An antibody Fv designed against competence protein ComEA

We begin with an antibody Fv, modelled with its three heavy-chain CDR loops and two of its light-chain loops resting on competence protein ComEA from Oceanospirillales. Nothing here is measured in a lab: every structure and every outcome is a computed prediction.

Here is the target, which may be one domain of the protein: MIKHFFTALLVLILSTSSMAFAEGKSAKININTASAKTLDKELKYVGETIAKRIVEYRRKHGNFSSIEELSNVRGIGKKVVEANKKNVVVQ

And here is the starting design: VH: QVELVQSGAEVKKPGESLKISCKGSGYTFTDYKIGWVRQAPGKGLEWMGEILPLNSHIEYSPSFQGQVTISADKSISTAYLQWSSLKASDTAMYYCARTEEDSVPFAYWGQGTLVTVSS VL: DIALTQPASVSGSPGQSITISCTGTSSDLRDNNDVSWYQQHPGKAPKLMIYEVSKRPSGVSNRFSGSKSGNTASLTISGLQAEDEADYYCSSAVSIDNPVVFGGGTKLTVL

Backbone model:
């Protein structure tokens, strides 16, 4: 009885959690604070070299004011920006 | 097809101003950086700087910072390289070149503009 | 500052393979895969032959190949042909402060 009660409760929680996770699943990467390691790992089409350039860019020019400003970084163009813009914030 | 067409050869005297152009066609001009590369007679290639026309963000080589002005007019898909006061040492071939979208290298080159500065 | 050192000239006979080297200062190329090679015939604009160390653009013969070992990148041309006679430049994008550097160039002569 407890075992079936737990199983039914888990299924209900997972169902609601799945819907909640789908709606609230937008833990975004802040390009003004993320480390080069995090940028390399989490951004599509961004490897170690490009991730280091993102960090160098914000040290030299200050914080990014928009995701589109990533295009100023050598090796990042429109395709990289479009691929990541839903997963990135600037603060 | 991507094409970069540069303005014609120039013969100038020291102290004169000059603005040369690079018109891009066959692609979305604002999406790609345009670089300028100098080649003095009998010498190698030198990167001078580049511009992203979308927002006019410019990077200059330290060797050319303050020596030239890079600009673009996105309404006519044209990038520019300009001098306020030419020197004889500015005699060179000047190329514009476009990067690939998410790539570093210059995949497309203009035909070059020969600038001759002599007394 | 990064400098890219190339031999001033190399030569080979038709059908042979040749290699042109490009060595950065200290460790500038060791962890940097933004290495490209350009071919320039006299009076012509440069042409991109290799990018990202070893990738060929569409339309470039597979006789051209690139590699990198440590701080030295290499361009290899196999089955050497008369039209391969040109100047060759390596290039790298090193940092935001020094975004693009060209090597000094190598003149290839086909004997």
């Amino acid at each position: 009885m407890i075992k079936h009660f737990f199983t039914a409760l888990l299924v209900l929680i997972l169902s609601t959690s799945s819907m909640a996770f789908a709606e609230g699943k937008s833990a975004k990467i802040n390009i003004n604070t993320a480390s080069a390691k995090t940028l390399d790992k989490e951004l599509k089409y961004v490897g170690e070299t490009i991730a280091k350039r993102i960090v160098e860019y914000r040290r030299k020019h200050g914080n990014f004011s928009s995701i589109e400003e990533l295009s100023n970084v050598r090796g990042i163009g429109k395709k990289v920006v479009e691929a990541n813009k839903k997963n990135v914030v600037v603060q | 097809q991507v094409e970069l067409v540069q303005s014609g050869a120039e013969v100038k005297k020291p102290g004169e101003s000059l603005k040369i152009s690079c018109k891009g066609s066959g692609y979305t001009f604002t999406d790609y950086k345009i670089g300028w590369v100098r080649q003095a007679p009998g010498k190698g290639l030198e990167w001078m700087g580049e511009i992203l026309p979308l927002n006019s963000h410019i990077e200059y080589s330290p060797s050319f910072q303050g020596q030239v002005t890079i600009s673009a007019d996105k309404s006519i898909s044209t990038a520019y390289l300009q001098w306020s006061s030419l020197k004889a040492s500015d005699t060179a071939m000047y190329y514009c070149a476009r990067t690939e979208e998410d790539s570093v290298p210059f995949a497309y080159w203009g035909q070059g503009t020969l600038v001759t500065v002599s007394s | 500052d990064i400098a890219l050192t190339q031999p001033a000239s190399v030569s080979g006979s038709p059908g042979q393979s040749i290699t042109i080297s490009c060595t950065g200062t200290s460790s500038d190329l060791r962890d940097n895969n933004d290495v490209s090679w350009y071919q320039q015939h006299p009076g012509k604009a440069p042409k991109l032959m290799i990018y990202e160390v070893s990738k060929r653009p569409s339309g470039v013969s597979n006789r051209f190949s690139g590699s990198k070992s440590g701080n030295t990148a290499s361009l290899t041309i196999s089955g050497l042909q008369a039209e391969d006679e040109a100047d060759y430049y390596c290039s790298s994008a090193v940092s935001i402060d020094n975004p693009v550097v060209f090597g000094g160039g190598t003149k290839l002569t086909v004997l």

Numbering runs sequentially along each chain, without an antibody scheme. Binder residues are labelled heavy or light, and other numbered residues are the target's.

The Fv covers a target loop, Val73 to Gly77, and the helices on either side. Salt bridges join heavy Asp31 to Lys78, heavy Glu50 to Arg74, light Asp34 to Arg53, and both heavy Glu59 and light Asp97 to Lys60. Each mutant is made from the best design so far and compared with it.

1. With heavy p.Glu101Trp introduced, predicted affinity for the target falls sharply. This CDR-H3 glutamate lies against Gly77, Lys78 and Lys79 and hydrogen-bonds to the Lys79 backbone. The mutant cannot be placed reliably on the target. A bulky, uncharged ring probably suits this lysine-rich spot poorly, and the glutamate stays.

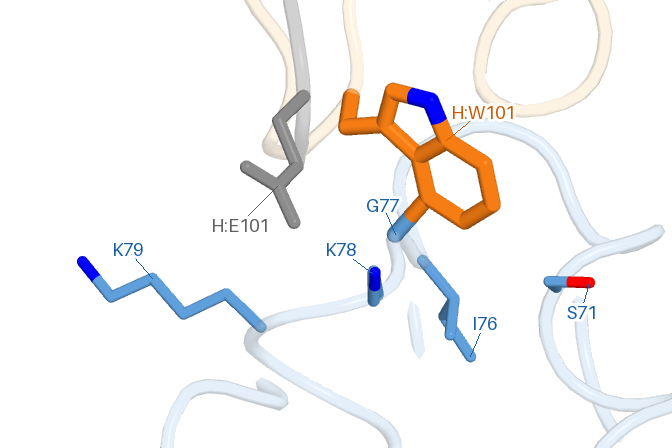
Heavy p.Glu101Trp is shown near Gly77, Lys78 and Lys79, with the old side chain gray, the new one orange and target residues blue. In every panel, a dashed line is a polar contact in that particular model; some don't hold up in repeat predictions, and the text doesn't count them.

2. Under heavy p.Phe106Tyr, the interaction is expected to be about the same. The phenylalanine, also in CDR-H3, has no consistent target contact, and tyrosine only grazes Arg74. Heavy Lys33 gains hydrogen bonds to the target backbone while heavy Val104 lets go of Arg74, changes that may offset each other. The swap is not kept.

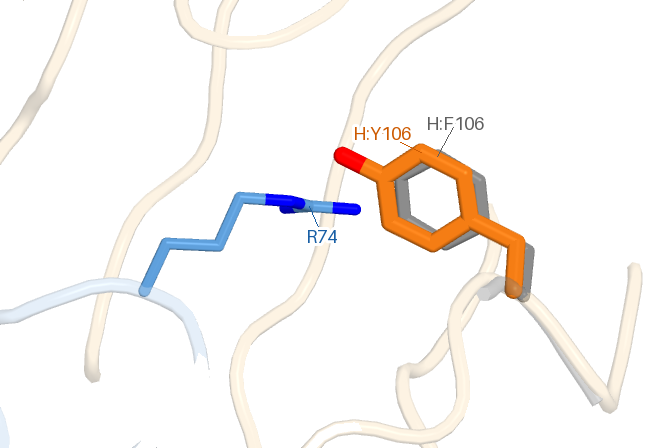
Heavy p.Phe106Tyr is shown with target Arg74.

3. Following heavy p.Glu50Thr, modelled binding is greatly reduced. The glutamate in CDR-H2 forms a salt bridge with Arg74, and with threonine no dependable binding arrangement emerges. A short, neutral side chain cannot supply that charge pairing, which likely explains the loss. The starting design stands.

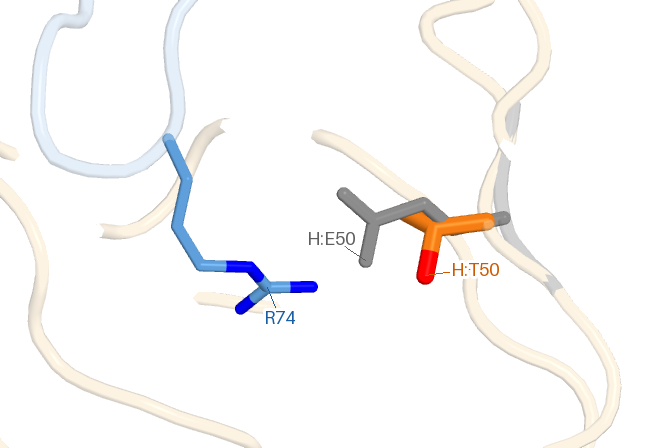
Heavy p.Glu50Thr is laid onto the earlier design's pose beside target Arg74.

4. With heavy p.Lys33Phe/light p.Ala93Phe introduced, predicted affinity rises. Heavy Lys33 touches Asn72 and hydrogen-bonds to its backbone, whereas the replacement ring rests against Asn72 and Arg74. Light Ala93 offers Arg53 a backbone hydrogen bond, whereas its replacement lies against Arg53 and Arg74. Aromatic rings pack well against arginine, and removing a lysine may ease repulsion from this basic surface. We cannot credit either swap alone, and both are carried forward.

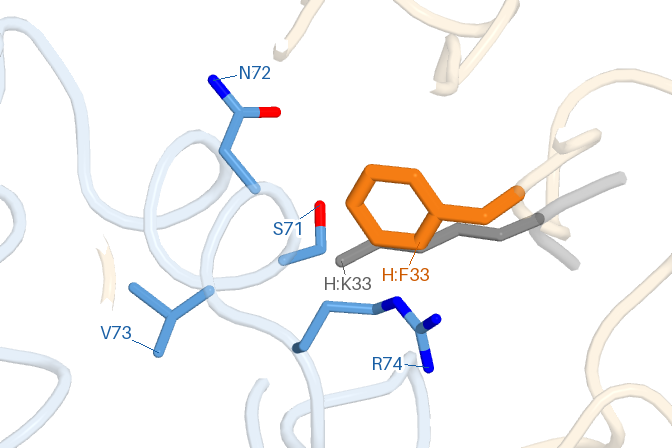
Heavy p.Lys33Phe is shown with target Ser71, Asn72, Val73 and Arg74.

5. Under light p.Phe93Pro, the interaction is predicted to be disfavoured. The ring's packing against Arg53 and Arg74 gives way to faint contact with Thr49 and Arg53. Heavy Phe106 now meets Arg74, apparently without making up the difference. Proline offers less surface and may also distort CDR-L3, so phenylalanine remains.

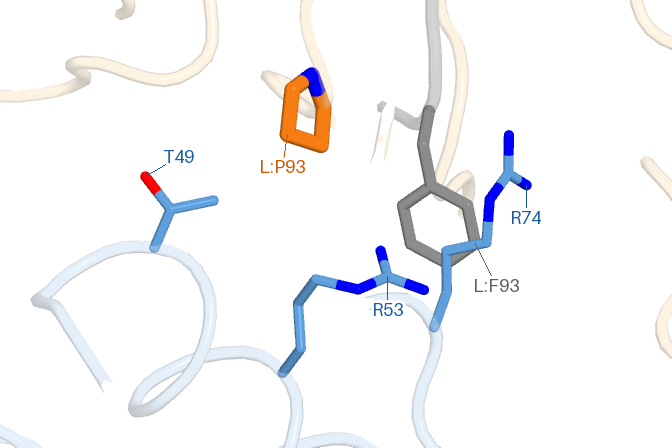
Light p.Phe93Pro is shown with target Thr49, Arg53 and Arg74.

6. Following light p.Asp97Ser, computed binding is essentially unaltered. In the best design so far, this aspartate pairs with Arg59, having shifted from Lys60, while serine just brushes Lys60. A salt bridge that changes partners so readily may contribute little. The swap is not adopted.

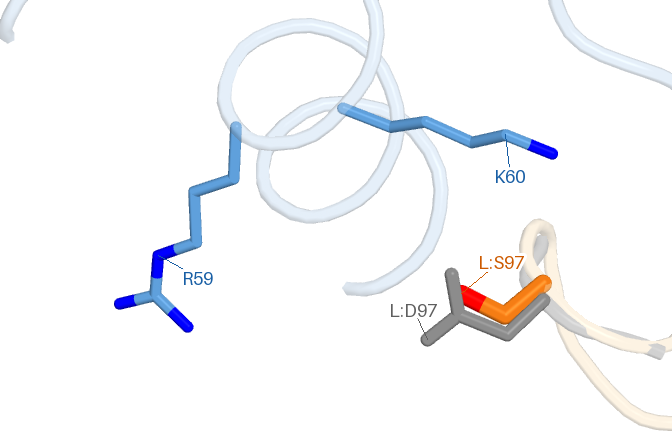
Light p.Asp97Ser is shown with target Arg59 and Lys60.

7. With heavy p.Glu50Arg introduced, predicted affinity drops steeply. The glutamate both lies against Arg74 and pairs with its charge, and the mutant yields no trustworthy complex. Arginine would set positive against positive. Since neutral threonine also fares badly, the acid itself seems to matter, and it stays.

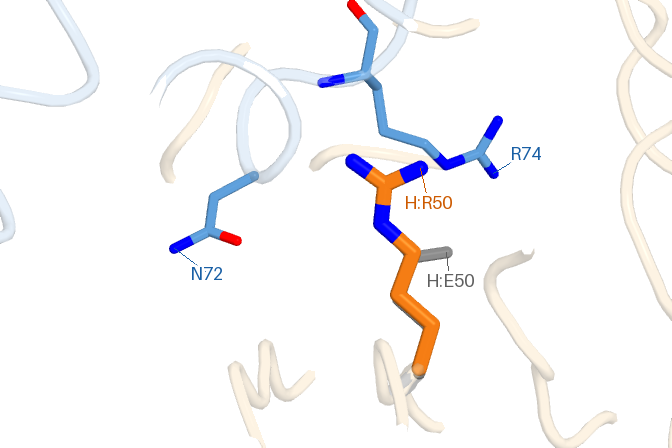
Heavy p.Glu50Arg is laid onto the earlier design's pose beside target Asn72 and Arg74.

8. Under heavy p.Phe33Gly/light p.Phe93Asn, the interaction is expected to be strongly disfavoured. Between them, the rings cover Asn72, Arg53 and Arg74, and without them the Fv's placement becomes uncertain. Glycine and asparagine presumably cannot replace that broad packing surface, though we cannot say which swap costs more. Both rings are retained.

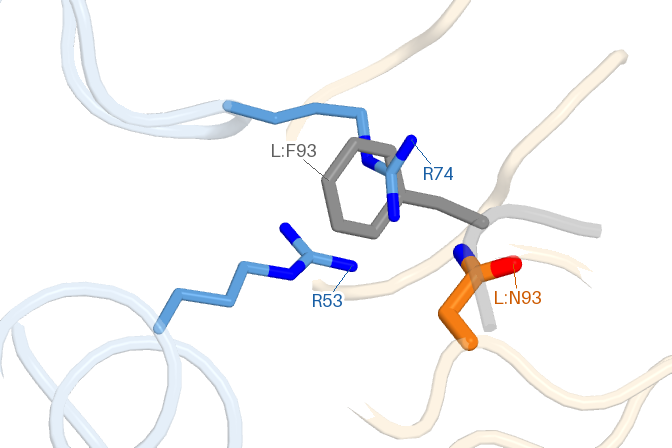
Light p.Phe93Asn is shown with target Arg53 and Arg74.

9. Following heavy p.Leu52Lys, modelled binding is enhanced. Leucine in CDR-H2 simply leans on Ser71, while lysine donates a hydrogen bond to that residue's backbone. The gain could reflect the new bond, or just the removal of a large greasy side chain from a polar spot. This mutant becomes the best design so far.

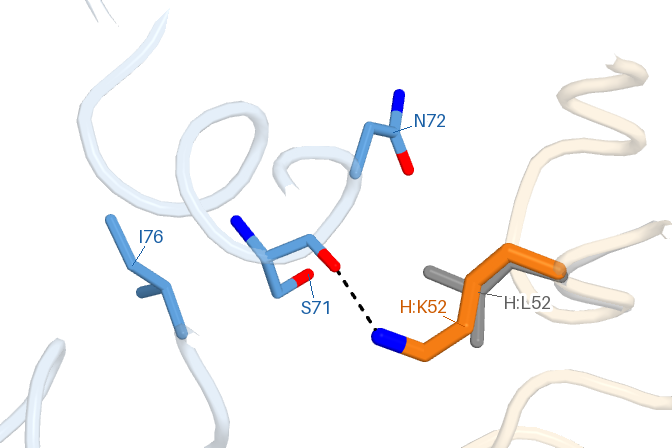
Heavy p.Leu52Lys is shown with target Ser71, Asn72 and Ile76.

10. With light p.Ile96Ser introduced, computed affinity falls. This CDR-L3 isoleucine sits against Glu56 and Lys60 on a target helix. Serine keeps the backbone hydrogen bonds to both but loses the packing against Lys60. That suggests a role for nonpolar bulk along the lysine's hydrocarbon stem, and isoleucine stays.

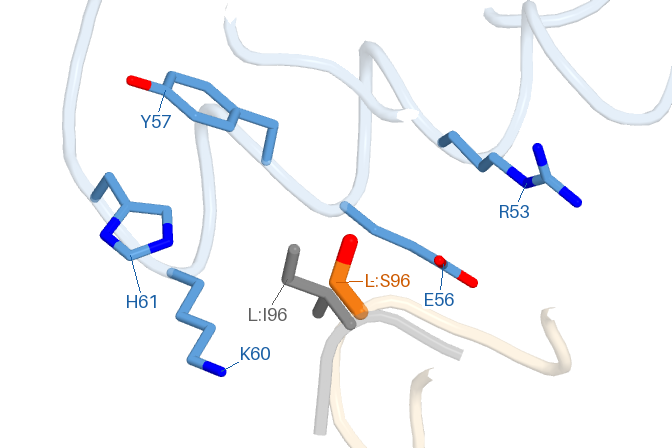
Light p.Ile96Ser is shown with target Glu56, Tyr57 and Lys60.

11. Under heavy p.Phe106Ile, the interaction is predicted to be disfavoured. Either side chain only skims Arg74, so direct contact does not explain the result. Elsewhere, heavy Phe33 comes away from Arg74 and heavy Glu101 loses its bond to the Lys79 backbone. As tyrosine is tolerated, an aromatic ring here may support the surrounding loops. Phenylalanine is kept.

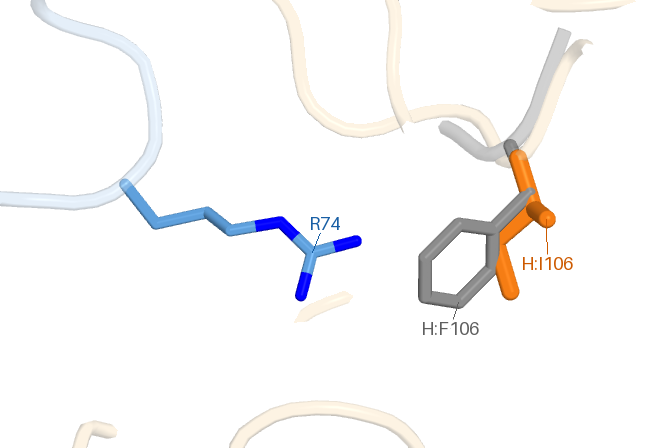
Heavy p.Phe106Ile is shown with target Arg74.

12. Following heavy p.Asp102Gly, predicted binding is much the same. The CDR-H3 aspartate hydrogen-bonds to the Gly77 backbone, while glycine has only glancing contact from Gly75 to Gly77. New contacts, including heavy Asp31 against Lys78 and heavy Val104 against Arg74, may compensate. The swap is left behind.

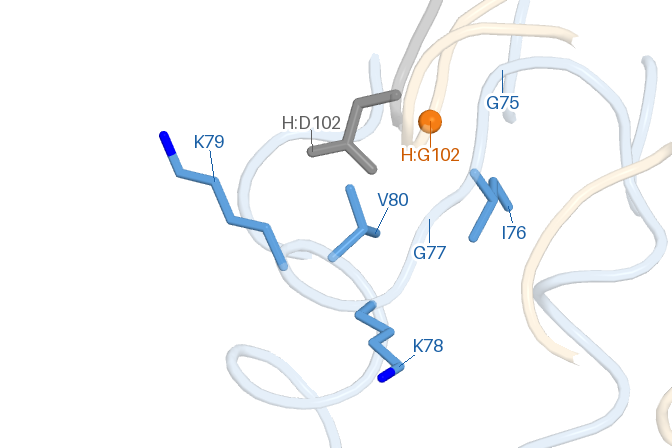
Heavy p.Asp102Gly is shown with target Gly75 through Val80.

13. With light p.Val100Asp introduced, modelled affinity rises. Valine in CDR-L3 scarcely reaches Arg74, but aspartate forms a salt bridge with it, and heavy Thr99 also settles against that arginine. With heavy Glu50 already there, Arg74 now has an acidic partner from each chain. Its guanidinium group can bond in several directions, which plausibly explains the gain. The swap is carried forward.

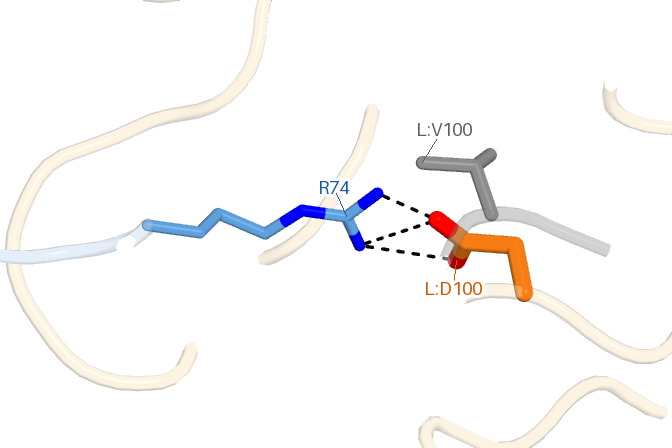
Light p.Val100Asp is shown with target Arg74.

14. Under heavy p.Asn55Phe, the interaction is expected to be largely unaffected. The CDR-H2 asparagine hydrogen-bonds to Asn72, whereas the ring rests on Glu68 and Glu69. This looks like an even trade of a polar bond for packing, and asparagine stays.

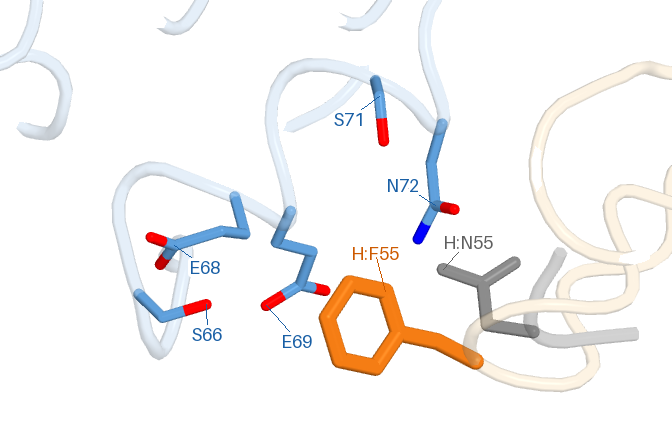
Heavy p.Asn55Phe is shown with target Glu68, Glu69 and Asn72.

15. Following heavy p.Glu101Thr/light p.Ile96Thr, computed binding is reduced. In the heavy chain, packing against Gly77 dwindles to a faint touch on Gly77 and Lys78. In the light chain, threonine holds Glu56 but gives up Tyr57 and Lys60. That echoes the serine swap at the same position, although the lost heavy-chain acid may matter too. Neither swap is kept.

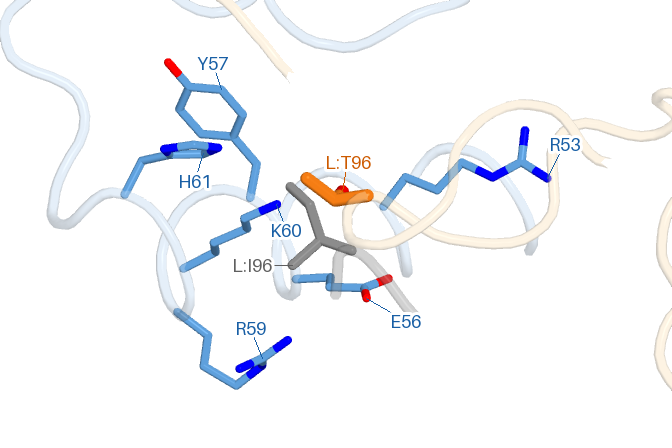
Light p.Ile96Thr is shown with target Glu56, Tyr57 and Lys60.

16. With light p.Ser95Ile introduced, predicted affinity falls. Serine hardly meets Glu56, while isoleucine finds new packing against the target's Lys52. Next door, however, light Ile96 loses its hold on Tyr57 and Lys60. The added bulk may pull CDR-L3 away from more useful contacts, and serine remains.

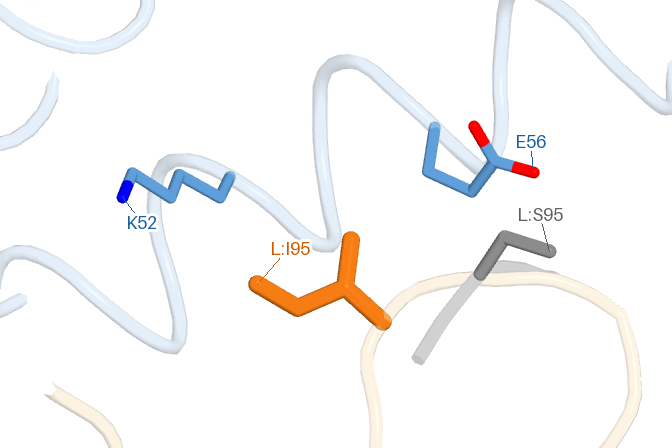
Light p.Ser95Ile is shown with target Lys52 and Glu56.

17. Under heavy p.Lys52Ala, the modelled interaction holds about steady. Lysine hydrogen-bonds to the backbones of Ser71 and Ile76, while alanine only brushes Ser71. Heavy Asn55 picks up a bond to Ser71, which may compensate. So the lysine's bonds look dispensable, and its earlier gain may owe something to removing leucine. Lysine stays in place.

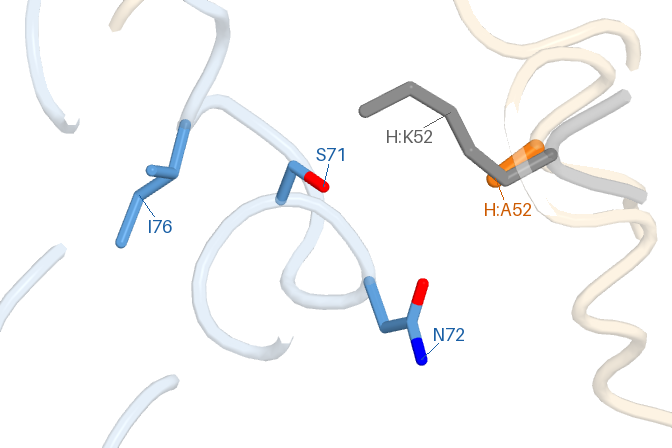
Heavy p.Lys52Ala is shown with target Ser71, Asn72 and Ile76.

18. Following light p.Asp97Ser, now on the updated design, predicted binding is again about the same. Here aspartate sits only loosely by Arg59 and Lys60, and serine hydrogen-bonds to Lys60. The position seems not to need a charge, and the swap is not adopted.

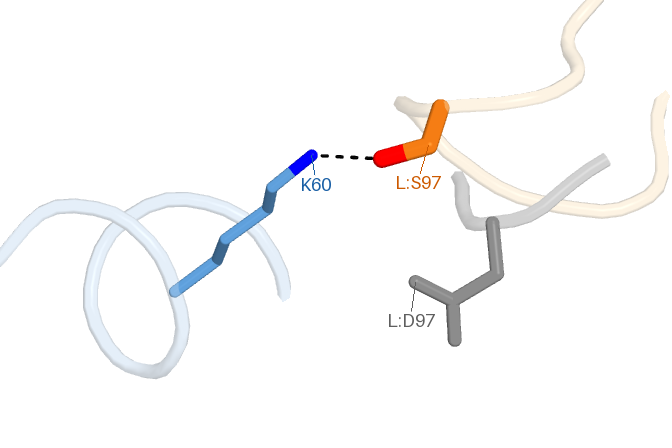
Light p.Asp97Ser is shown beside target Lys60, with the old binder laid onto the new pose.

The best design overall is mutant 13, carrying heavy p.Lys33Phe/heavy p.Leu52Lys/light p.Ala93Phe/light p.Val100Asp. It is predicted to bind far better than the start, with moderate confidence in the modelled interface.

Here is its sequence: VH: QVELVQSGAEVKKPGESLKISCKGSGYTFTDYFIGWVRQAPGKGLEWMGEIKPLNSHIEYSPSFQGQVTISADKSISTAYLQWSSLKASDTAMYYCARTEEDSVPFAYWGQGTLVTVSS VL: DIALTQPASVSGSPGQSITISCTGTSSDLRDNNDVSWYQQHPGKAPKLMIYEVSKRPSGVSNRFSGSKSGNTASLTISGLQAEDEADYYCSSFVSIDNPDVFGGGTKLTVL

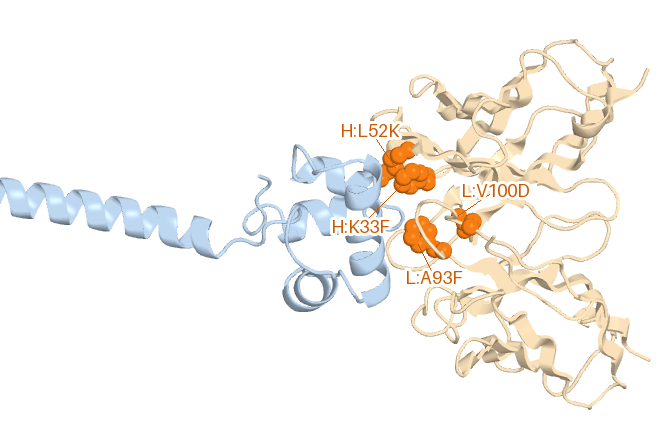
The whole final complex shows the target in pale blue and the binder in pale orange, with side chains that differ from the start as orange spheres.

So what does this target want? Above all, the predictions favour a pocket for Arg74, with acids at heavy 50 and light 100. They favour aromatic rings at heavy 33 and light 93, introduced together, which in the final model cover Asn72, Arg74 and Arg53. They also favour a branched hydrophobe at light 96 against Glu56, Tyr57 and Lys60, a small neighbour at light 95, a supporting aromatic at heavy 106, and glutamate at heavy 101 near Gly77.

There appears to be more freedom at heavy 55, heavy 102 and light 97. At heavy 52, lysine beats leucine, and alanine does about as well as lysine. The predictions argue against removing or reversing the charge at heavy 50, putting tryptophan at heavy 101, stripping out the aromatic rings, or making light 96 small and polar.